# Nanobody mutations at the XisI interface

The target is the XisI protein from Cyanophyceae.

Target sequence: MDKVDKYGEIIQKVIQEYAGDRYTRKDVDRELIFDTKNHHYQIVNVGWEGDRRVYGCVLHFDIKGEKIWLQYNGTEIDFAEELVKAGVAHQDIVISFHSPFMRQFTEYSIG

Starting nanobody, numbered sequentially along the chain: EVQLVESGGGLVQPGGSLTLSCAASGFAVSKNLMAWYRQAPGKKRELVAGINSKGVINYMDSVKGRFTISRDNAKNSVYLQMNSLRAEDTAVYYCARLILRTKGNDSYHHWGQGTLVTVSS

Predicted starting complex, target first:
Amino acid sequence: MDKVDKYGEIIQKVIQEYAGDRYTRKDVDRELIFDTKNHHYQIVNVGWEGDRRVYGCVLHFDIKGEKIWLQYNGTEIDFAEELVKAGVAHQDIVISFHSPFMRQFTEYSIG
Amino acid sequence: EVQLVESGGGLVQPGGSLTLSCAASGFAVSKNLMAWYRQAPGKKRELVAGINSKGVINYMDSVKGRFTISRDNAKNSVYLQMNSLRAEDTAVYYCARLILRTKGNDSYHHWGQGTLVTVSS
């Protein structure tokens, strides 16, 4: 199994462990969207709270080259460290919402 | 209350030197990512140098070798030693506390009021 396929499986496992079966928002679905061919992985909330539309990304990973890009994290969980715990090297993780200069101050990859 | 107060700016000739100081209160500089930014008239504010809690230091390319960031934990202060100053270094310089999040989707900064550095012949 190559590195990219292994990382794709890690991302899916990490997302599935977060999503769990404890979802308590009535009329709001938590959709897991896995494109395992092009390596785009998301959680999206879709639904309604009363007459208010609920639609938004909760979590978004891409694999670009041989690195995992955390594109969006709307949760309280440090998903970059969850990837490390699951066996991803720090230098293979890019936190996309840190600017390229800022990335130099962390243990994660510049890109 | 978080406060950052810059000082040390002024008028200097090309090739000259200045030391900028940033006195911080409300938090410990030793436990934070601290940075200097600058903003020239009509330009976007740009990151010049940073120092994190572990002492890792980085500079923008155009100032590398000329500028030195440092901190004094006892005085809760951050410094920018600027040598070999050029006209292009003319800007308002800001001290900042940078908070880099891996939770949520954003990062944010606390800013000082700025100190003007003018390099002209």

The structures and effects below are all computed predictions, and none has been checked at the bench.

## CDR2 and the tip of CDR3

Together, Asn58Ala and Gly104Arg are predicted to make the binder hold the target better. In CDR2, Asn58 lies against target Phe101, Gln104 and Phe105 and hydrogen bonds to the target's Gln104 backbone. Alanine gives up the glutamine but keeps both rings, which plausibly suit a small nonpolar group. In CDR3, the change to arginine moves a backbone hydrogen bond from target Thr75 to Asn73. Either mutation could account for the gain, and both go into the baseline, the best design so far, on which the next is built.

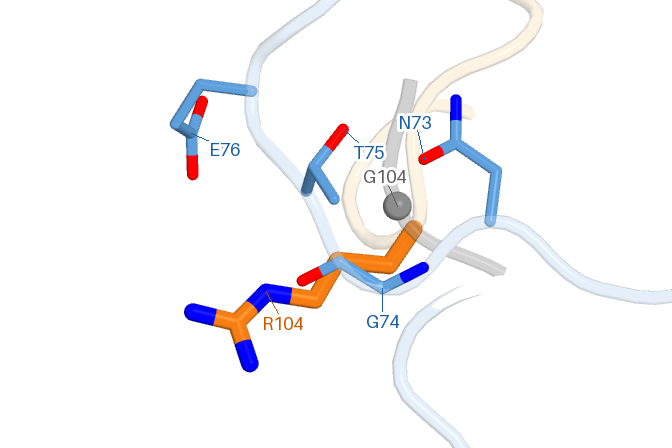
Gly104Arg beside target Asn73, Gly74, Thr75 and Glu76, with the old residue in gray, the new side chain in orange and the target's residues in blue. Throughout, dashed lines are the polar contacts of just the one model drawn; some don't hold up in repeat predictions, and the text doesn't count them.

The computed consequence of Gly50Ser with Asp106Thr is much weaker binding. In the baseline, Gly50 of CDR2 only grazes target Phe105, and Asp106 of CDR3 has no consistent partner. The mutant cannot be placed reliably on the target, so there are no new contacts to interpret. Binder position 50 may lack room for a side chain, or threonine may strain CDR3, but those are guesses. Neither mutation is kept.

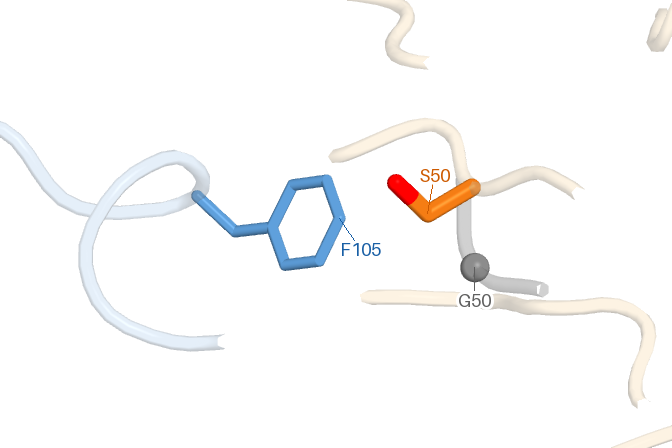
Gly50Ser next to target Phe105.

According to the prediction, Arg104Tyr leaves the binder about as good at holding the target as the baseline. Tyrosine keeps arginine's backbone hydrogen bond with target Asn73, adds one with Thr75, and lies along target Gly74, Thr75 and Glu76. The extra contact brings no clear benefit, which suggests that the main chain does much of the work here. Arg104 stays.

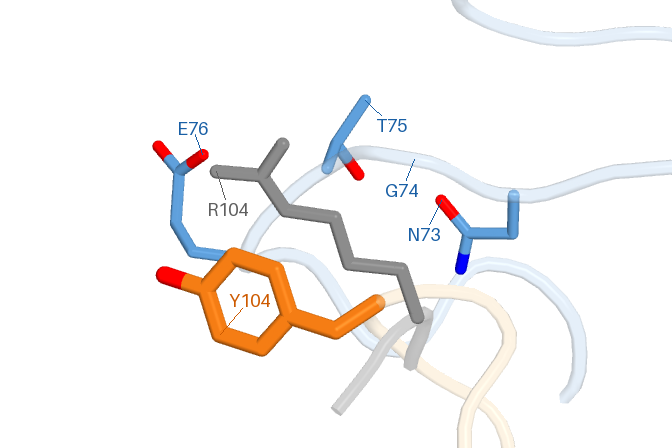
Arg104Tyr alongside the target stretch from Asn73 to Glu76.

One would expect the variant with Val56Ala, Tyr59Thr and Asp106Asn to bind more weakly than the baseline. Binder Val56 brushes target Gln104 and Phe105, while the shorter alanine reaches only the latter. Binder residue 59 stays at the fringe of target Phe101, and residue 106 finds no lasting partner as either acid or amide. Such faint contacts explain little of the loss, and the design is set aside.

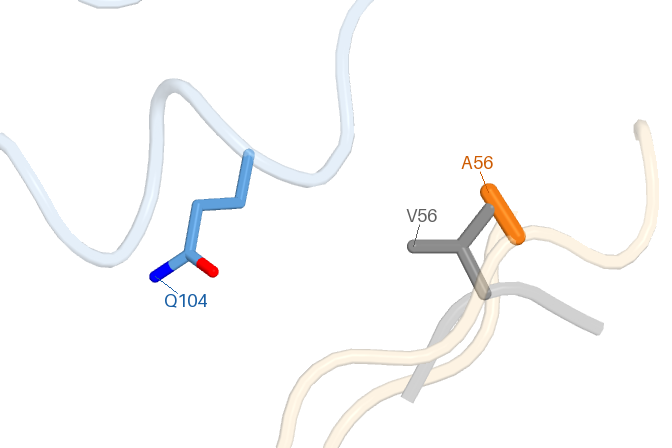
Val56Ala near target Gln104.

## The CDR3 stem and its neighbors

For Leu98Val alone, the modelled effect on binding is favorable. This residue sits near the start of CDR3 and rests against target Met102 both before and after the mutation. Valine is still hydrophobic, as suits a methionine partner, but it is shorter and branches closer to the backbone. It may fit more comfortably or steady the base of the loop, though the contacts do not show why it wins. Val98 joins the baseline.

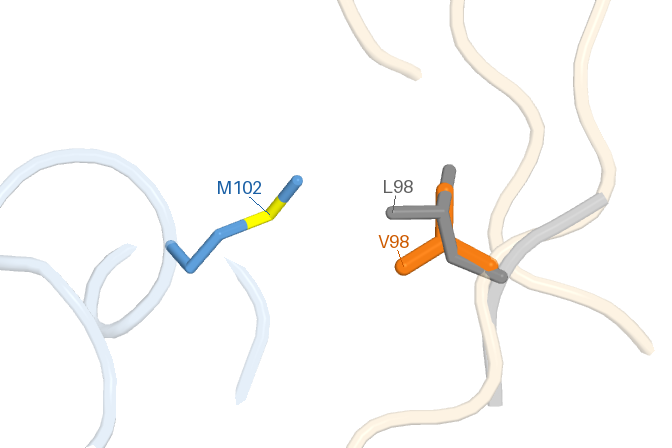
Leu98Val against target Met102.

Next is the binder carrying Arg101Phe and Thr102Gln, which is predicted to fall far short of the baseline. Binder Thr102 hydrogen bonds to target Asp78, touches Ile95 and uses its backbone to bond with target Asn73. Glutamine makes only glancing contacts. The new phenylalanine lies against target Asp78, and the backbone bond at its position switches from target His98 to Asn73. Binder Leu100 takes over the bond to target His98, while Lys103 leaves target Glu76 and Arg104 loses its backbone pairing. The loop appears to have slipped by a residue, and both mutations are dropped.

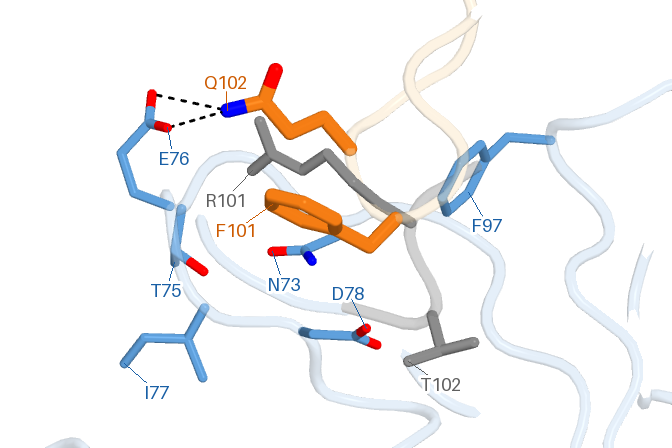
Arg101Phe and Thr102Gln, with the old binder laid onto the new pose, near target Asn73, Glu76, Asp78 and Phe97.

Leu33Lys and Leu100Phe make the binder much worse in predicted binding. Leu33 in CDR1 normally meets target Phe105, and Leu100 in CDR3 meets target His98 and Met102. No trustworthy bound arrangement emerges for the mutant. A charge on this oily surface could be costly, as could a bulky ring in a space fitted to leucine, but the two cannot be separated here. The baseline keeps both leucines.

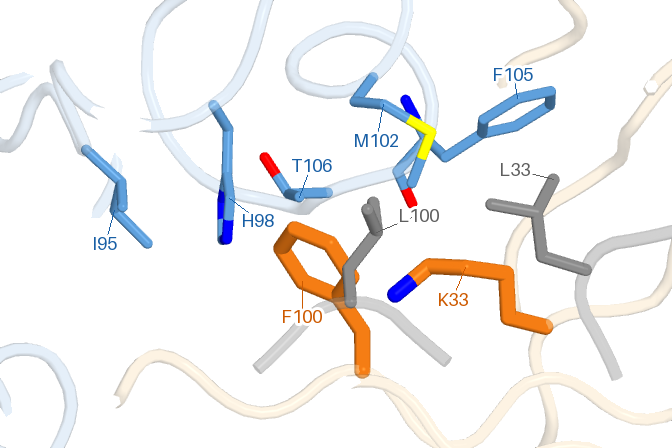
Leu33Lys and Leu100Phe among target Ile95, His98, Met102, Phe105 and Thr106.

Combining Asn52Ile with Arg104Tyr results in weaker computed binding. Asn52 in CDR2 both touches target Phe105 and hydrogen bonds to its backbone, and isoleucine keeps only the touch. Binder Val56 gains contact with that same ring, while binder Lys54 loses a salt bridge to target Glu107. Tyr104 preserves the backbone pairing with target Asn73 and Thr75, but not the salt bridge that Arg104 makes to target Glu76 in this baseline. Since tyrosine alone was about neutral earlier, Asn52Ile is the likelier cause. Neither is carried forward.

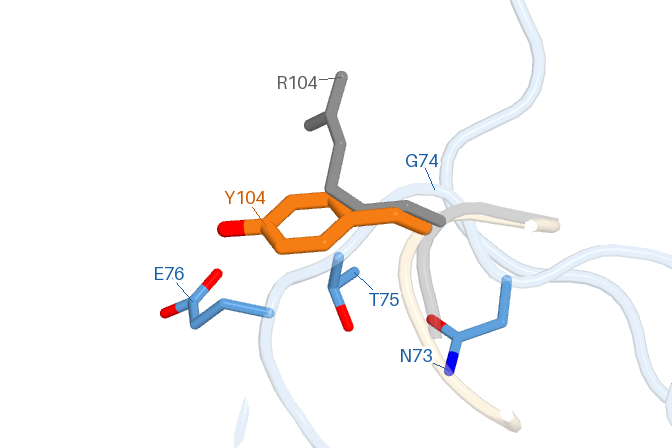
Arg104Tyr with target Asn73, Gly74, Thr75 and Glu76.

## Around target His98, Met102 and Phe105

The prediction is that Asp106Gly and Ser107Ile make the binder better at holding the target. Binder Asp106 only skims target Phe97, and Ser107 has no stable contact. Afterward, Gly106 makes a backbone hydrogen bond to target His98, Ile107 lies against target Met102, and Thr102 also reaches target Ala80. Glycine may allow the turn needed for that bond, while isoleucine adds hydrophobic cover to the methionine. The pair shares the credit and enters the baseline.

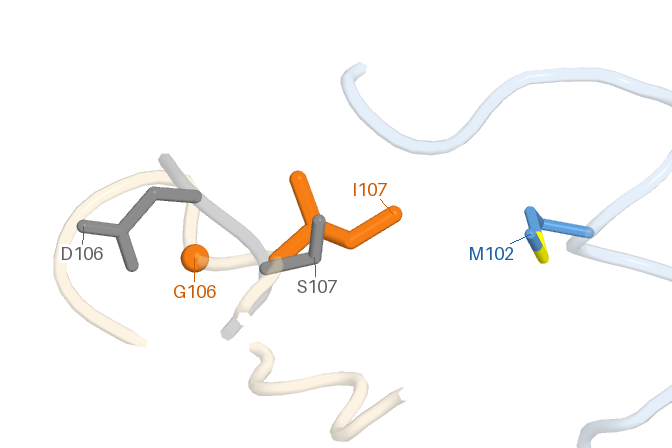
Asp106Gly and Ser107Ile with target Met102.

A variant with Lys54Glu, Val56Ile and Arg101Ser is expected to bind more tightly than that new baseline. In CDR2, the larger Ile56 settles onto target Phe105, which valine only brushes. Binder Lys54 has a marginal contact with target Glu107, and its glutamate replacement has no regular partner. In CDR3, Ser101 keeps the backbone bond to target His98, so that bond does not need arginine, and Lys103 gains contact with target Asp78. Better cover of the aromatic ring is an appealing explanation, but it is not isolated. All three mutations are kept.

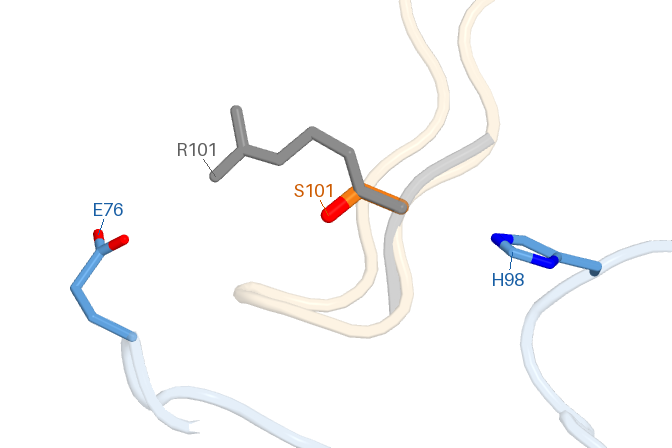
Arg101Ser near target Glu76 and His98.

Ser101Gly comes out as strongly unfavorable for predicted binding. The backbone bond to target His98 survives, and the losses appear elsewhere: binder Thr102 leaves target Ala80 and Ile95, and binder Ile107 leaves target Met102. Both arginine and serine work at this position, so the likely problem is glycine's flexibility, which could loosen the loop that positions those side chains. Ser101 stays.

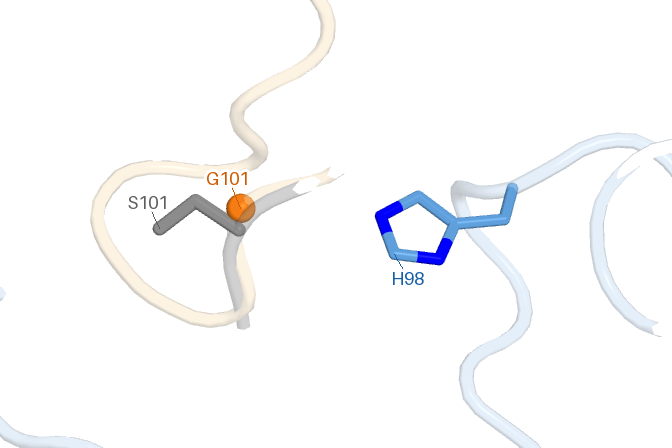
Ser101Gly beside target His98.

## CDR3 along target Tyr72 to Asp78, and the edge of CDR2

With Arg104Leu and Asn105Gly, the binder underperforms the baseline in modelled binding. Leucine still lies along target Gly74 to Glu76, but it lacks arginine's salt bridge to Glu76 and its hydrogen bonds to the target backbone at Asn73, Gly74 and Thr75. Binder Asn105 nestles against target Tyr72, Asn73 and Phe97, bonding to the Asn73 backbone through both main chain and side chain. Glycine holds none of this. A new contact between binder Lys103 and target Ile77 evidently does not compensate, and the pair is discarded.

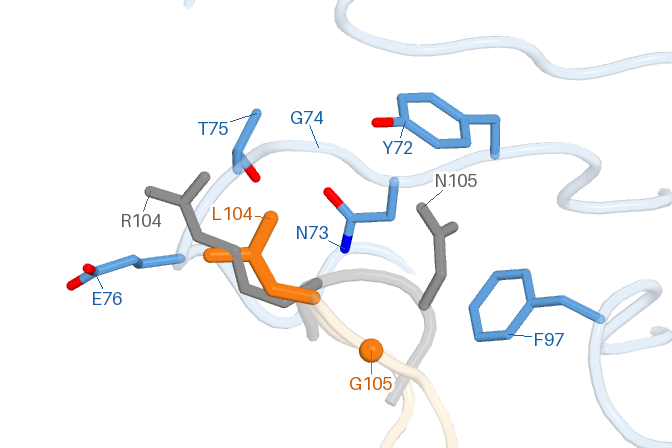
Arg104Leu and Asn105Gly with target Tyr72 through Glu76 and Phe97.

Tyr59Asn and Lys103Arg make little difference to how well the binder is predicted to bind. Binder residue 59 remains on the periphery of target Phe101. Arg103 keeps lysine's contacts with target Glu76 and Asp78 and adds a hydrogen bond to the Glu76 backbone. Either long, positive side chain seems to suit this acidic patch, and the baseline is unchanged.

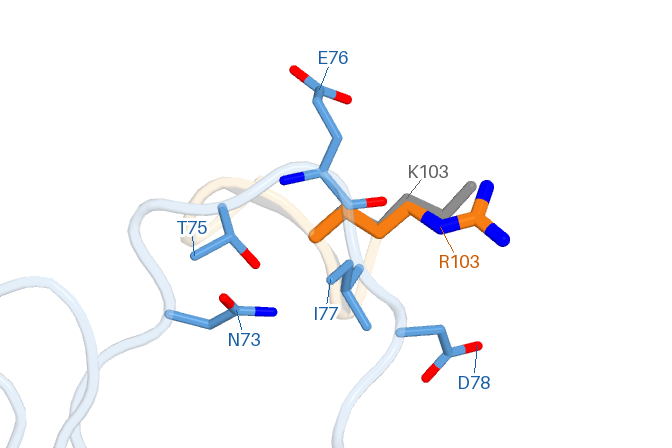
Lys103Arg near target Asn73 and Thr75 through Asp78.

The expected consequence of Thr102Phe with Arg104Gln is a large loss of binding. The phenylalanine retains the backbone bond to target Asn73, but it loses the hydrogen bond to Asp78 and lies along target Glu76 to Asp78 instead of against Ala80 and Ile95. It has no hydroxyl and is probably too big for threonine's niche. The new glutamine also keeps a backbone bond with target Asn73 and touches Tyr72, but it gives up target Gly74 to Glu76, salt bridge included. Both changes may contribute, and neither is kept.

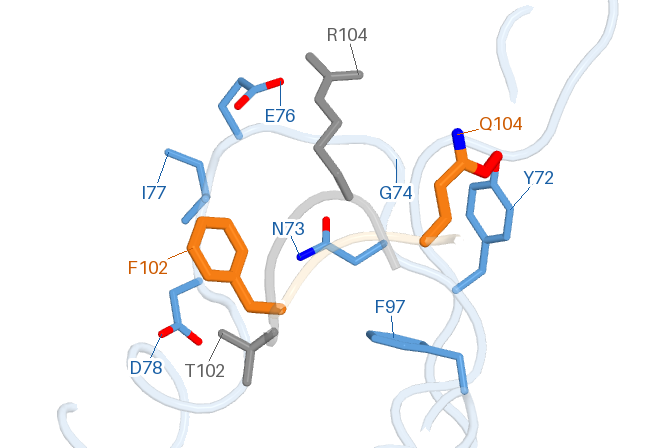
Thr102Phe and Arg104Gln among target Tyr72, Asn73, Glu76, Ile77 and Asp78.

According to the prediction, Ala58Val and Asn105Val make the binder far worse at holding the target. Val58 keeps alanine's contacts with target Phe101 and Phe105 and adds target Gln104, so CDR2 shows no obvious damage. Val105, however, loses all of asparagine's contacts, and neighboring Arg104 loses its hydrogen bond to the backbone of target Gly74. That points toward the CDR3 mutation without clearing Val58. The baseline stands.

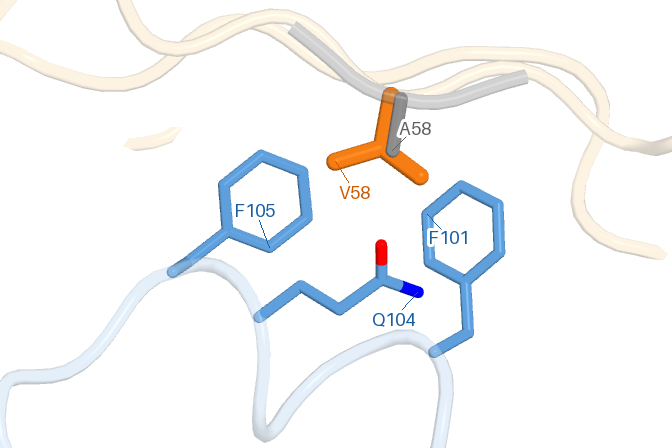
Ala58Val facing target Phe101, Gln104 and Phe105.

One would expect the Lys103Leu variant to bind much more weakly than the baseline. Lysine lies beside target Glu76 and Asp78, whereas leucine turns up against target Tyr72 and Phe97 and pairs its backbone with Asn73. Binder Thr102, Asn105 and Ile107 lose their packing against target Ala80, Asn73 and Met102, respectively. Given that arginine is tolerated, a reasonable reading is that a positive residue keeps this part of the loop by the acids, while a hydrophobic one draws it toward the rings. Lys103 is retained.

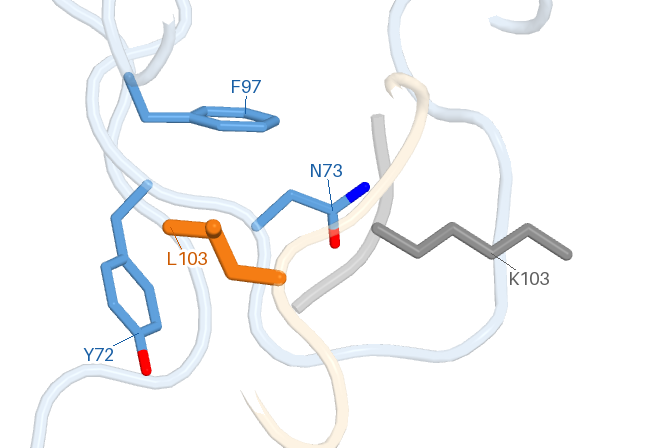
Lys103Leu, with the old binder laid onto the new pose, beside target Tyr72, Asn73 and Phe97.

On its own, Asn105Val has a strongly unfavorable computed effect on binding. Valine cannot make the amide's hydrogen bond to the target backbone, and the main-chain pairing with target Asn73 and the contacts with Tyr72 and Phe97 also disappear. Binder Arg104 no longer rests on target Thr75 and Glu76. This mutation is therefore enough to cause a large loss without Ala58Val, and Asn105 stays.

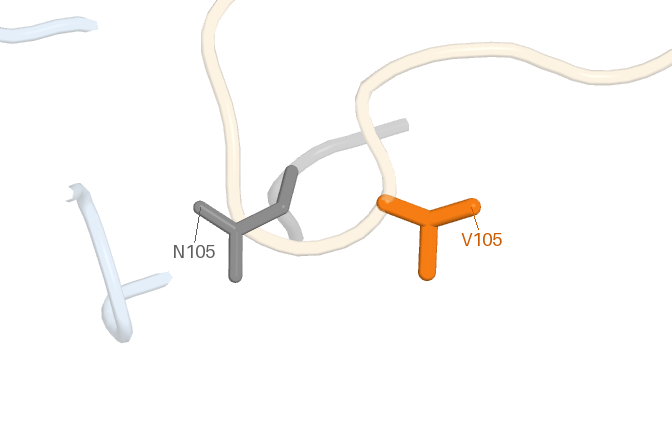
Asn105Val, with the old binder laid onto the new pose and no target residue close enough to draw.

The binder carrying Tyr59Arg and Gly106Val trails the baseline by a wide margin in predicted binding. Binder residue 59 still only grazes target Phe101. Val106 loses glycine's backbone bond to target His98 and merely skims Phe97, while binder Ile107 shifts from target Met102 to His98. Binder Lys103 picks up target Ile77, and binder Glu54 comes close to the like charge of target Glu107. A branched residue may resist the bend that glycine allows, although Tyr59Arg could also contribute. Both are rejected.

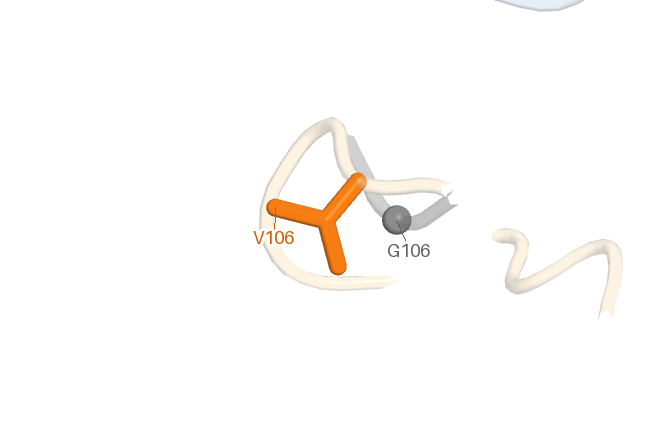
Gly106Val, with no target residue near enough to be drawn.

On the present baseline, Arg104Tyr leaves predicted binding about the same. Tyrosine gives up the salt bridge to target Glu76 and the hydrogen bond to the Gly74 backbone. It keeps the main-chain pairing with target Asn73 and Thr75 and still covers Gly74 to Glu76. This again suggests that backbone pairing and surface contact matter more here than charge. Arginine remains.

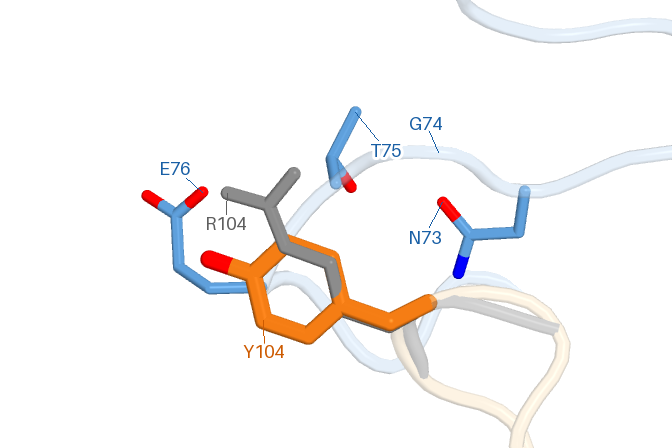
Arg104Tyr against target Asn73 through Glu76.

## The whole interface

The best design overall carries Lys54Glu, Val56Ile, Asn58Ala, Leu98Val, Arg101Ser, Gly104Arg, Asp106Gly and Ser107Ile. It is predicted to bind far better than the starting nanobody, and its interface is modelled with confidence.

Final sequence: EVQLVESGGGLVQPGGSLTLSCAASGFAVSKNLMAWYRQAPGKKRELVAGINSEGIIAYMDSVKGRFTISRDNAKNSVYLQMNSLRAEDTAVYYCARVILSTKRNGIYHHWGQGTLVTVSS

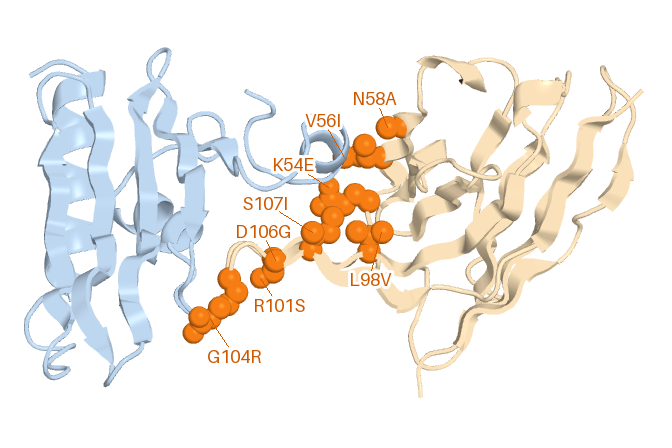
The whole final complex, with the target in pale blue, the binder in pale orange and the side chains that differ from the start as orange spheres.

Over target Phe101, Met102 and Phe105, the predictions favor aliphatic side chains of small to moderate size. The binder supplies Leu33, framework Leu47, Ile56, Ala58, Val98, Leu100 and Ile107, with the amide of Asn52 adding a hydrogen bond to the target backbone. Of these, only Val98 is supported by a mutation made alone.

Along target Tyr72 to Asp78, they favor a CDR3 that pairs with the target backbone and holds its alignment. On the binder, that means a small hydroxyl-bearing residue such as threonine at 102, lysine or arginine at 103, and asparagine at 105. Binder position 104 accepts arginine or tyrosine. On either side, binder Ser101 and Gly106 reach target His98 through their backbones.

The clearest things to avoid in the binder are glycine at 101, leucine at 103 and valine at 105, each of which alone causes a large predicted loss. Paired mutations also argue, less directly, against a charge at 33, serine at 50, isoleucine at 52, bulkier residues at 100 or 102, and threonine or valine at 106. Broadly, the predictions favor adding hydrophobic cover at the target's helix while preserving the CDR3 shape that keeps its backbone hydrogen bonds in place.